Target, a bacterial PIN domain-containing protein: MAHGTLVDSNVLLDILTEDATWQNWSADALADIAETGPVYINPIIYSEVSVRFTSIEALEDALPPDDYRRAPLPWAAAFLAGKVFVDYRRNRGAKSSTLPDFFIGAHAAVADLDLLTRDVGRYRTYFPTVTLVSPEG

Starting nanobody, numbered sequentially along the chain: DVQLVESGGGLVQAGGSLRLSCAASGFTISDDYMYWGRQAPGKGREWVSGIYKNRGSPAYAKSVKGRFTISRDNAKNTLYLQMNNLKPEDTALYYCARRESPLLLRTYWGQGTQVTVSS

Predicted starting complex, target first:
């Protein structure tokens, strides 16, 4: 049975914005995980990508459901995100991450999905059971 | 209407080289995301290398980086894969693939060309 991958918004945004540093890596990584199994997004990822679109129709065309399976955020993931955020706030001097950032990691952890992301720092620290597909490995 | 036809596969000894070609018709390869994949017997498909229209810098799977080179000839509408220092684990059916955009996951595939690396 093919193992699924949740795609972090930064990967999709790299491609959409034609990012000078990351577009090629993100496009190639997305192609790779699509070859191995189902590709998922969730409402948090959808929302973060939506900031680049002026209409829902344009966004729906860019992320069609036949290509990007839409997984709802599990209630257990919402709870885990909250608890991890409390730990993050207590353990960090600088507050560079917000609560929505932790929903994506928590979803991957609870649903046993790999996570495709360009930005690995918080996920390795706070969701160590999640297998990351990232530029570092 | 869209066709991808691979060629250049064959039997080669370890350490050898092959150059694969993918002749494309029905679209312009410089406009799209083009890549090479492979499938070894009893395994799933593996992405090997890709190139996207407006960047010019190709990307490679870790297992082939430094040994394989992807390129294209826009005048001939042809994608290439130069494979050097071949190893038995490179044995696979090699196929080229096309996506209209990296975000659209619908993929157009060629039939593939067999590469067999003997020790």

All structures and outcomes described here were computed, and binding was never measured.

## Mutant 1

Y52I + L105I was computed to be unfavorable relative to the starting design. In the binder, CDR2 Tyr52 had rested against target Gln23, while CDR3 Leu105 had sat among target Leu30, Ala34, Val39, Asp67 and Tyr68. The mutant could not be placed reliably. Isoleucine branches closer to the backbone than leucine and may have fitted this largely nonpolar patch poorly, although either edit could have been responsible.

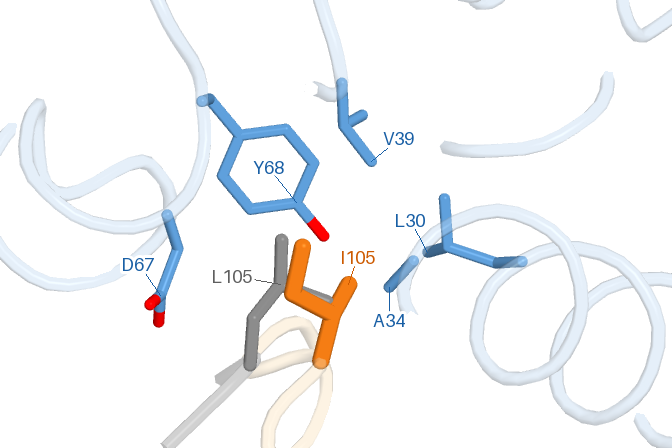
L105I beside target Leu30, Ala34, Val39, Asp67 and Tyr68, with the old side chain in gray, the new one in orange and target residues in blue. In every panel, a dashed line is a polar contact in that particular model; a bond that most other predictions lack is treated as absent in the text.

## Mutant 2

Predicted affinity fell with S57M + L105S + R106Y. Originally, the backbone of binder Ser57 had hydrogen-bonded to target Asn24, and binder Arg106 had grazed target Asp67. The new contacts were uncertain, but a small, polar serine would probably have left the space occupied by binder Leu105 underfilled.

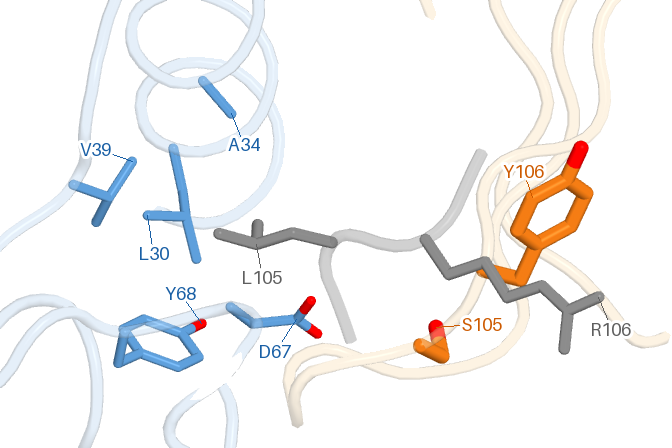
L105S and R106Y overlaid on the earlier design's pose, near target Leu30, Val39, Asp67 and Tyr68.

## Mutant 3

G50Y + R55N underperformed in silico. Within CDR2, Gly50 had made marginal contact with target Asp28, and Arg55 had leaned on target Glu18. No dependable complex emerged. Tyrosine may have crowded the interface, while asparagine removed a positive charge facing an acidic surface.

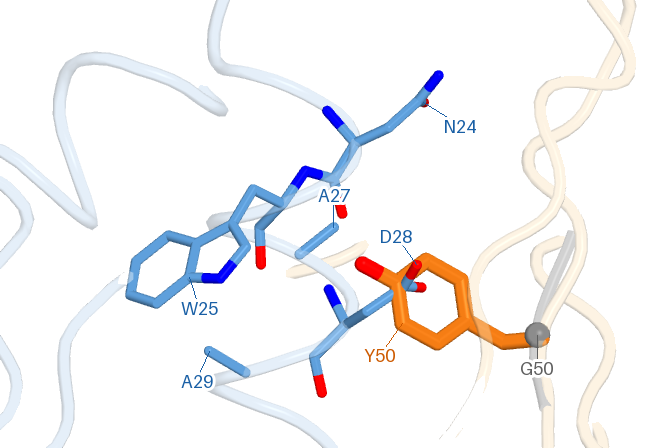
G50Y superimposed on the earlier design's pose, with target Asn24, Trp25, Ala27, Asp28 and Ala29.

## Mutant 4

By the model, N54H + R99V was less likely to bind. Binder Asn54 in CDR2 had lacked a steady partner, whereas Arg99 in CDR3 had lain against target Ala31. Valine has neither the reach nor the charge of arginine, a possible cost beside this acidic helix, although the mutant's placement was too uncertain to tell.

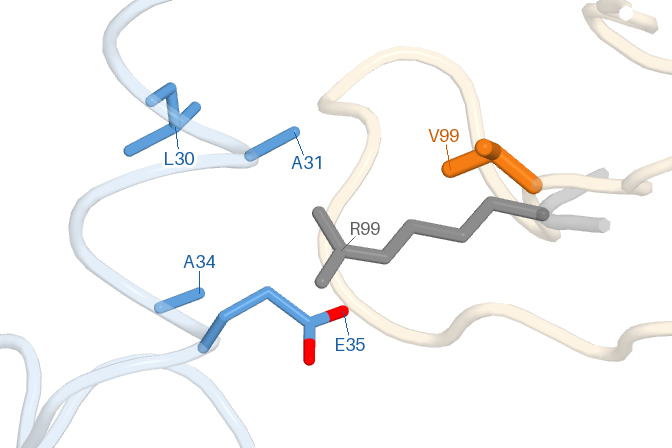
R99V with target Leu30, Ala31, Ala34 and Glu35.

## Mutant 5

Y52R + K53P + L105I lowered predicted affinity. The binder's contacts through Tyr52 and Leu105 gave way to an ill-defined arrangement, as in mutant 1. Binder Lys53 had made no consistent contact, but proline there could have distorted CDR2. Because both mutants also replaced Tyr52, neither isolated the effect of L105I.

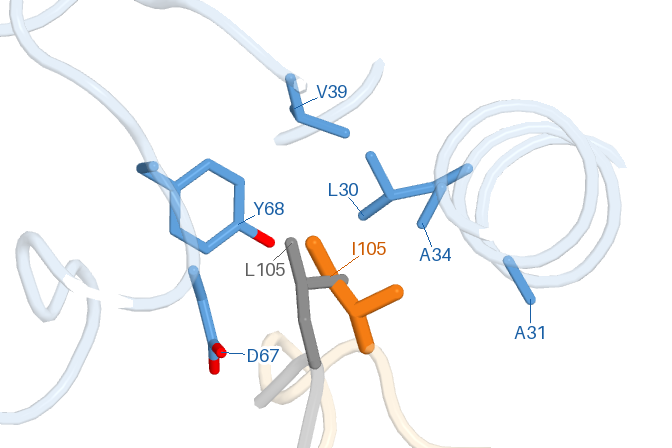
L105I among target Leu30, Ala31, Ala34, Val39, Asp67 and Tyr68.

## Mutant 6

The computed effect of Y33N + S57N was unfavorable. Binder Tyr33 in CDR1 had hydrogen-bonded to target Asp28 and pressed against both that residue and target Ala31. Neither asparagine could be located with confidence. At position 33, the shorter side chain probably could not reproduce tyrosine's combination of ring surface and distant hydroxyl.

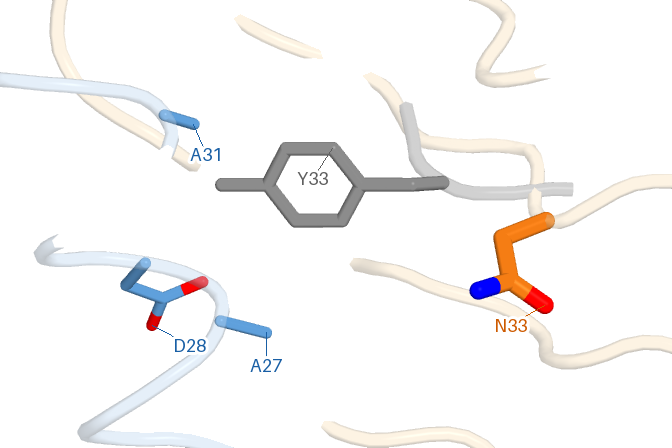
Y33N facing target Ala27, Asp28 and Ala31.

## Mutant 7

P102N + L105E made binding less likely, according to the model. In CDR3, Pro102 had touched target Ile15 and Ala27, and Leu105 had covered target Leu30 and Val39. No trustworthy geometry was obtained. Both edits introduced polar groups at nonpolar contacts, where burying a glutamate would be expected to be particularly costly.

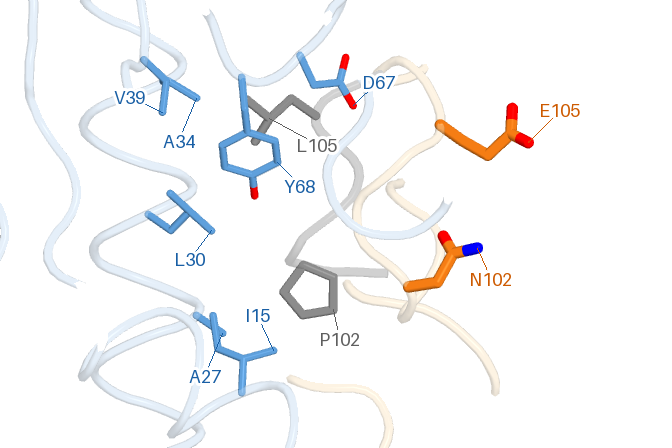
L105E and P102N laid over the earlier design's pose, with target Ile15, Ala27, Leu30, Val39 and Asp67.

## Mutant 8

With R99I + L103S, the nanobody underperformed in silico. Its CDR3 Leu103 had nestled against target Leu12, Ile15 and Leu16, with a backbone hydrogen bond to target Tyr68. The mutant's contacts were unresolved. Serine likely gave up much of that hydrophobic burial, and shortening binder Arg99 may have added to the loss.

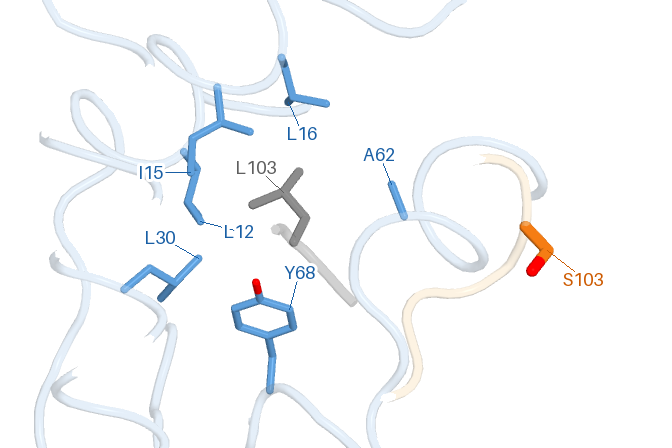
L103S mapped onto the earlier design's pose, near target Leu12, Ile15, Leu16 and Tyr68.

## Mutant 9

Predicted affinity dropped for Y33N + Y52R + S57N. The three original binder residues had engaged target Asp28, Gln23 and Asn24, respectively, and no reliable binding mode replaced theirs. Adding Y52R thus failed to rescue the edits of mutant 6, consistent with a need for binder Tyr33.

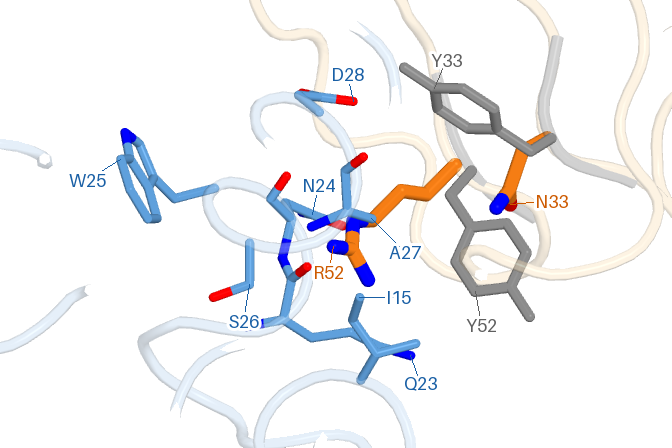
Y52R and Y33N overlaid on the earlier design's pose, with target Gln23, Asn24, Ala27 and Asp28.

## Mutant 10

I29V + D32S + S57N outperformed the starting design in silico and became the current lead, with all three edits carried forward. CDR1 positions 29 and 32 had no steady target contact before or after. Binder Asn57 lost the backbone hydrogen bond that serine had made to target Asn24, while binder Arg55 and Leu105 lost contact with target Glu18 and Ala34, respectively.

These changes did not explain the gain, although removing binder Asp32 may have eased repulsion from the acidic target surface. That S57N was tolerated here pointed toward Y33N as the likelier liability in mutant 6.

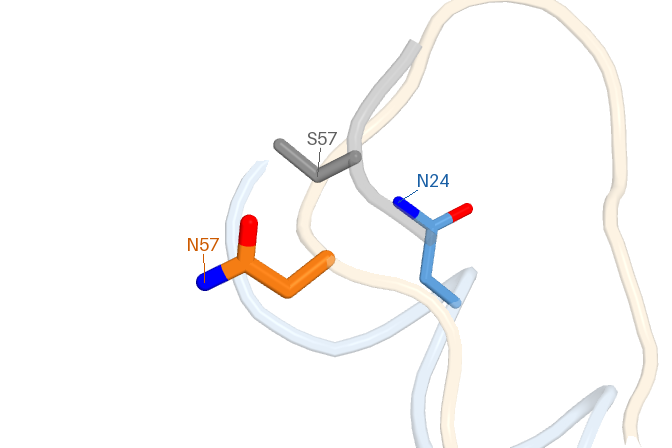
S57N beside target Asn24.

## Mutant 11

Y33R + R99L + L103G was computed to be strongly unfavorable against the current lead. The edits replaced the binder's Tyr33 and Arg99, which had both met target Ala31, and deleted the side chain that had covered target Leu12, Ile15, Leu16 and Leu63. The model found no convincing complex, plausibly because several supports were removed at once and glycine loosened CDR3.

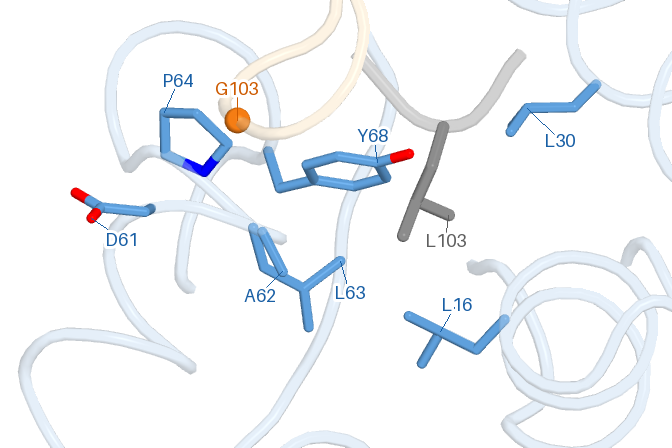
L103G superimposed on the earlier design's pose, with target Leu16, Leu30, Ala62, Leu63 and Tyr68.

## Mutant 12

Predicted affinity rose sharply with G50P + G56P, and both CDR2 edits were incorporated into the current lead. Binder Pro50 only brushed target Asp28, as glycine had, and Pro56 gave up a faint contact with target Asn24. Elsewhere, framework Arg45 and Tyr95 gained packing against target Glu35, and binder Leu105 regained target Ala34. A salt bridge from binder Lys53 to target Glu18 disappeared, as did the packing of binder Ala59 and Pro102 against target Asp28 and Ile15, respectively.

The benefit was therefore probably indirect. Proline restricts a backbone that glycine leaves flexible, and a stiffer CDR2 may have seated the nanobody more favorably. The two edits were not tested separately.

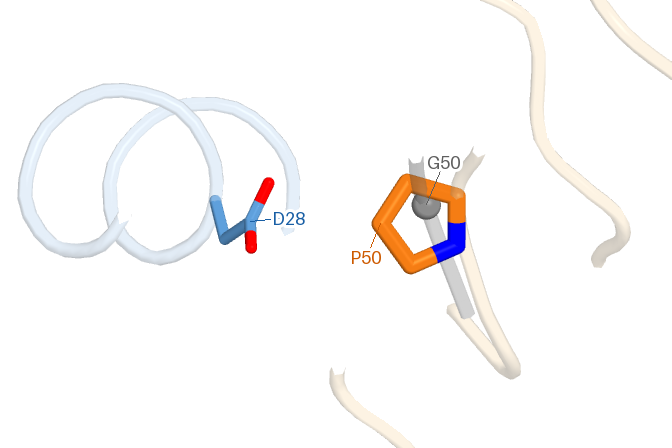
G50P next to target Asp28.

## Mutant 13

R55Q + R99M + L105H was much less likely to bind than the current lead, by the model. In that lead, binder Arg55 had formed a salt bridge with target Asp28 and hydrogen bonds to the side chain and backbone of target Asn24. The mutant had no well-defined placement. Glutamine cannot form a salt bridge, methionine removed a second positive charge, and histidine may have been too polar to replace binder Leu105.

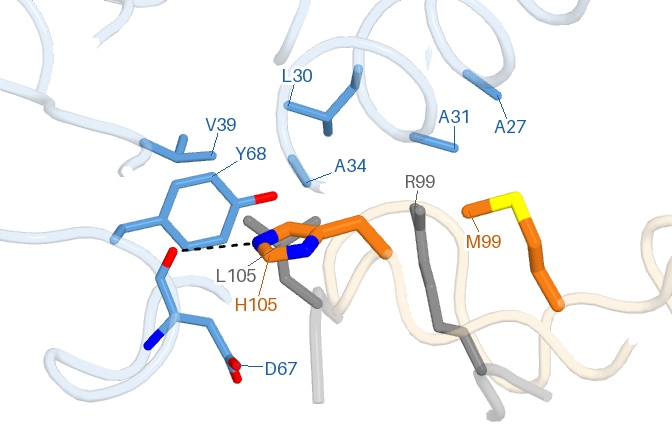
L105H and R99M with target Leu30, Ala31, Ala34, Val39 and Tyr68.

## Mutant 14

R99S + L103I + L105D underperformed by a wide margin in silico. All three CDR3 residues had lain against the target, and their replacements could not be positioned reliably. Aspartate at binder position 105 would have faced both nonpolar side chains and the like charge of target Asp67, a plausible penalty alongside altered packing at the other two sites.

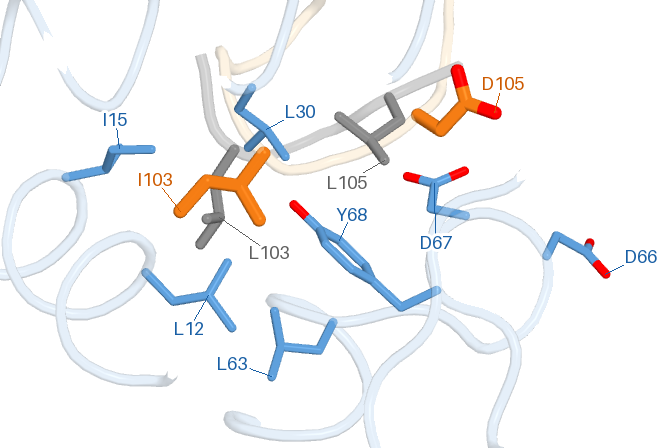
L103I and L105D laid over the earlier design's pose, near target Leu12, Ile15, Leu30, Asp67 and Tyr68.

## Mutant 15

A large fall in predicted affinity followed A59G + R99G + L103V. Binder Ala59 in CDR2 had only skimmed target Asp28, whereas binder Leu103 had reached target Leu12, Ile15, Leu16, Ala62 and Leu63. The resulting interface was uncertain. Valine may have been too short to span that patch, and two new glycines could have made the loops more mobile.

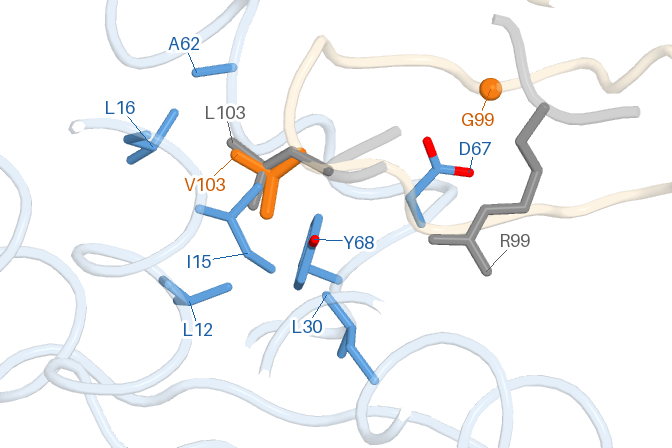
L103V and R99G with target Leu12, Ile15, Leu16, Leu30 and Ala62.

## Mutant 16

R55K + L105F was computed to be highly unfavorable. Binder Lys55 kept the salt bridge to target Asp28 and still touched target Asn24, but lost both hydrogen bonds to the latter. Binder Phe105 retained all of leucine's partners, including the backbone bond to target Asp67.

Framework Arg45 and Tyr95 lost their packing against target Glu35, and Tyr95 also lost its hydrogen bond. New contacts from binder Tyr33, Arg99 and Pro102 to target Ala27, Glu35 and Ile15, respectively, evidently did not compensate. Charge alone may not substitute for arginine's forked hydrogen-bonding group, though the larger phenylalanine could also have shifted the binder.

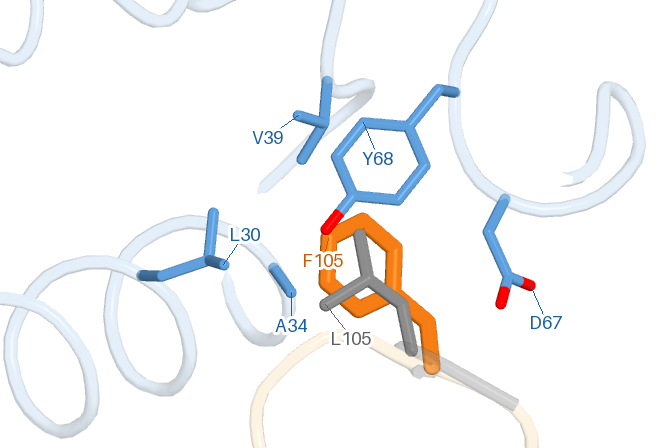
L105F among target Leu30, Ala34, Val39, Asp67 and Tyr68.

## Mutant 17

The model rated Y33N + E100L far less likely to bind. Binder Glu100 in CDR3 had no persistent target partner, while binder Tyr33 had hydrogen-bonded to target Asp28 and touched target Ala31. No credible complex was produced. Loss of the tyrosine was the simpler explanation, but an effect of E100L on loop shape could not be excluded.

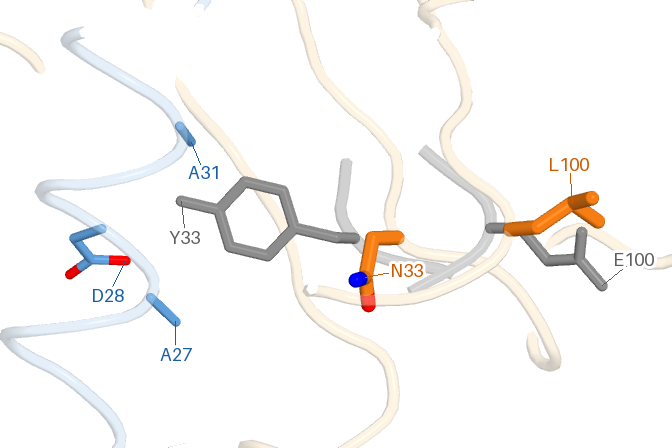
Y33N and E100L with target Ala27, Asp28 and Ala31.

## Mutant 18

In silico, P50Y + P102V + L105Y greatly underperformed the current lead. Binder Pro50 had lain at the edge of target Asp28, Pro102 against target Ala27, and Leu105 in the patch around target Val39. Their successors' contacts could not be assigned. Removing two prolines may have relaxed the loops, and the two tyrosines may have been too bulky.

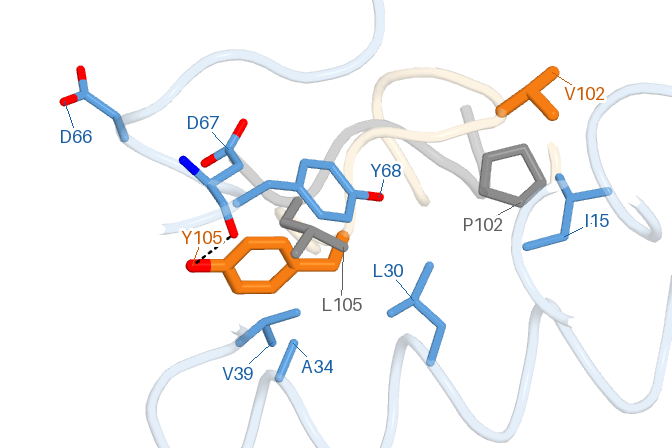
L105Y and P102V near target Ile15, Leu30, Val39, Asp67 and Tyr68.

## Final design

The best design was mutant 12, carrying I29V + D32S + G50P + G56P + S57N. Its predicted affinity was far above that of the starting nanobody, and its interface was modelled with confidence.

Final sequence: DVQLVESGGGLVQAGGSLRLSCAASGFTVSDSYMYWGRQAPGKGREWVSPIYKNRPNPAYAKSVKGRFTISRDNAKNTLYLQMNNLKPEDTALYYCARRESPLLLRTYWGQGTQVTVSS

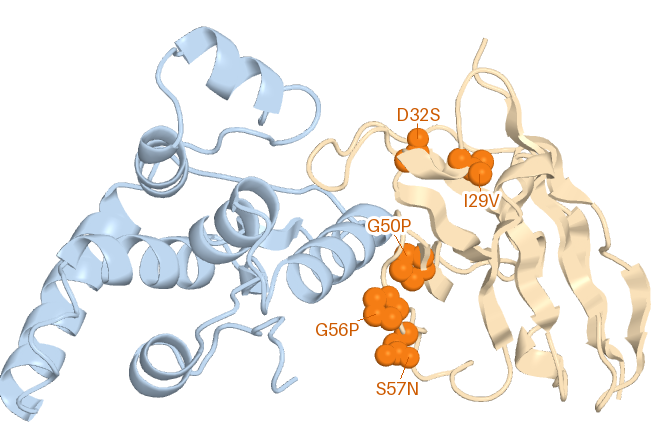
The whole final complex, with the target in pale blue, the binder in pale orange and side chains that differ from the start as orange spheres.

## What the predictions favored

The predictions favored two CDR3 leucines on the target's nonpolar surface. Binder Leu103 covered target Leu12, Ile15, Leu16, Ala62 and Leu63, and binder Leu105 covered target Leu30, Ala34, Val39 and Tyr68. Binder Arg99, Pro102 and Leu104 added packing, and the loop's backbone hydrogen-bonded to target Asp67 and Tyr68.

Along the target's acidic helix, the model preferred long hydrogen-bond donors and positive charge. Binder Tyr33 and Arg55 engaged target Asp28, with Arg55 also holding target Asn24, while binder Tyr35, Arg45, Trp47 and Tyr95 gathered around target Glu35. The computed gains came from positions with little or no side-chain contact, the largest from the paired prolines at binder positions 50 and 56.

The predictions argued against tyrosine at binder position 50 and against replacing binder Tyr33, Tyr52, Arg55, Arg99, Pro102, Leu103 or Leu105. Even mutants with conservative substitutions for Arg55 or the two leucines fared worse. Every mutant combined several edits, so these preferences remained inferences from recurring patterns.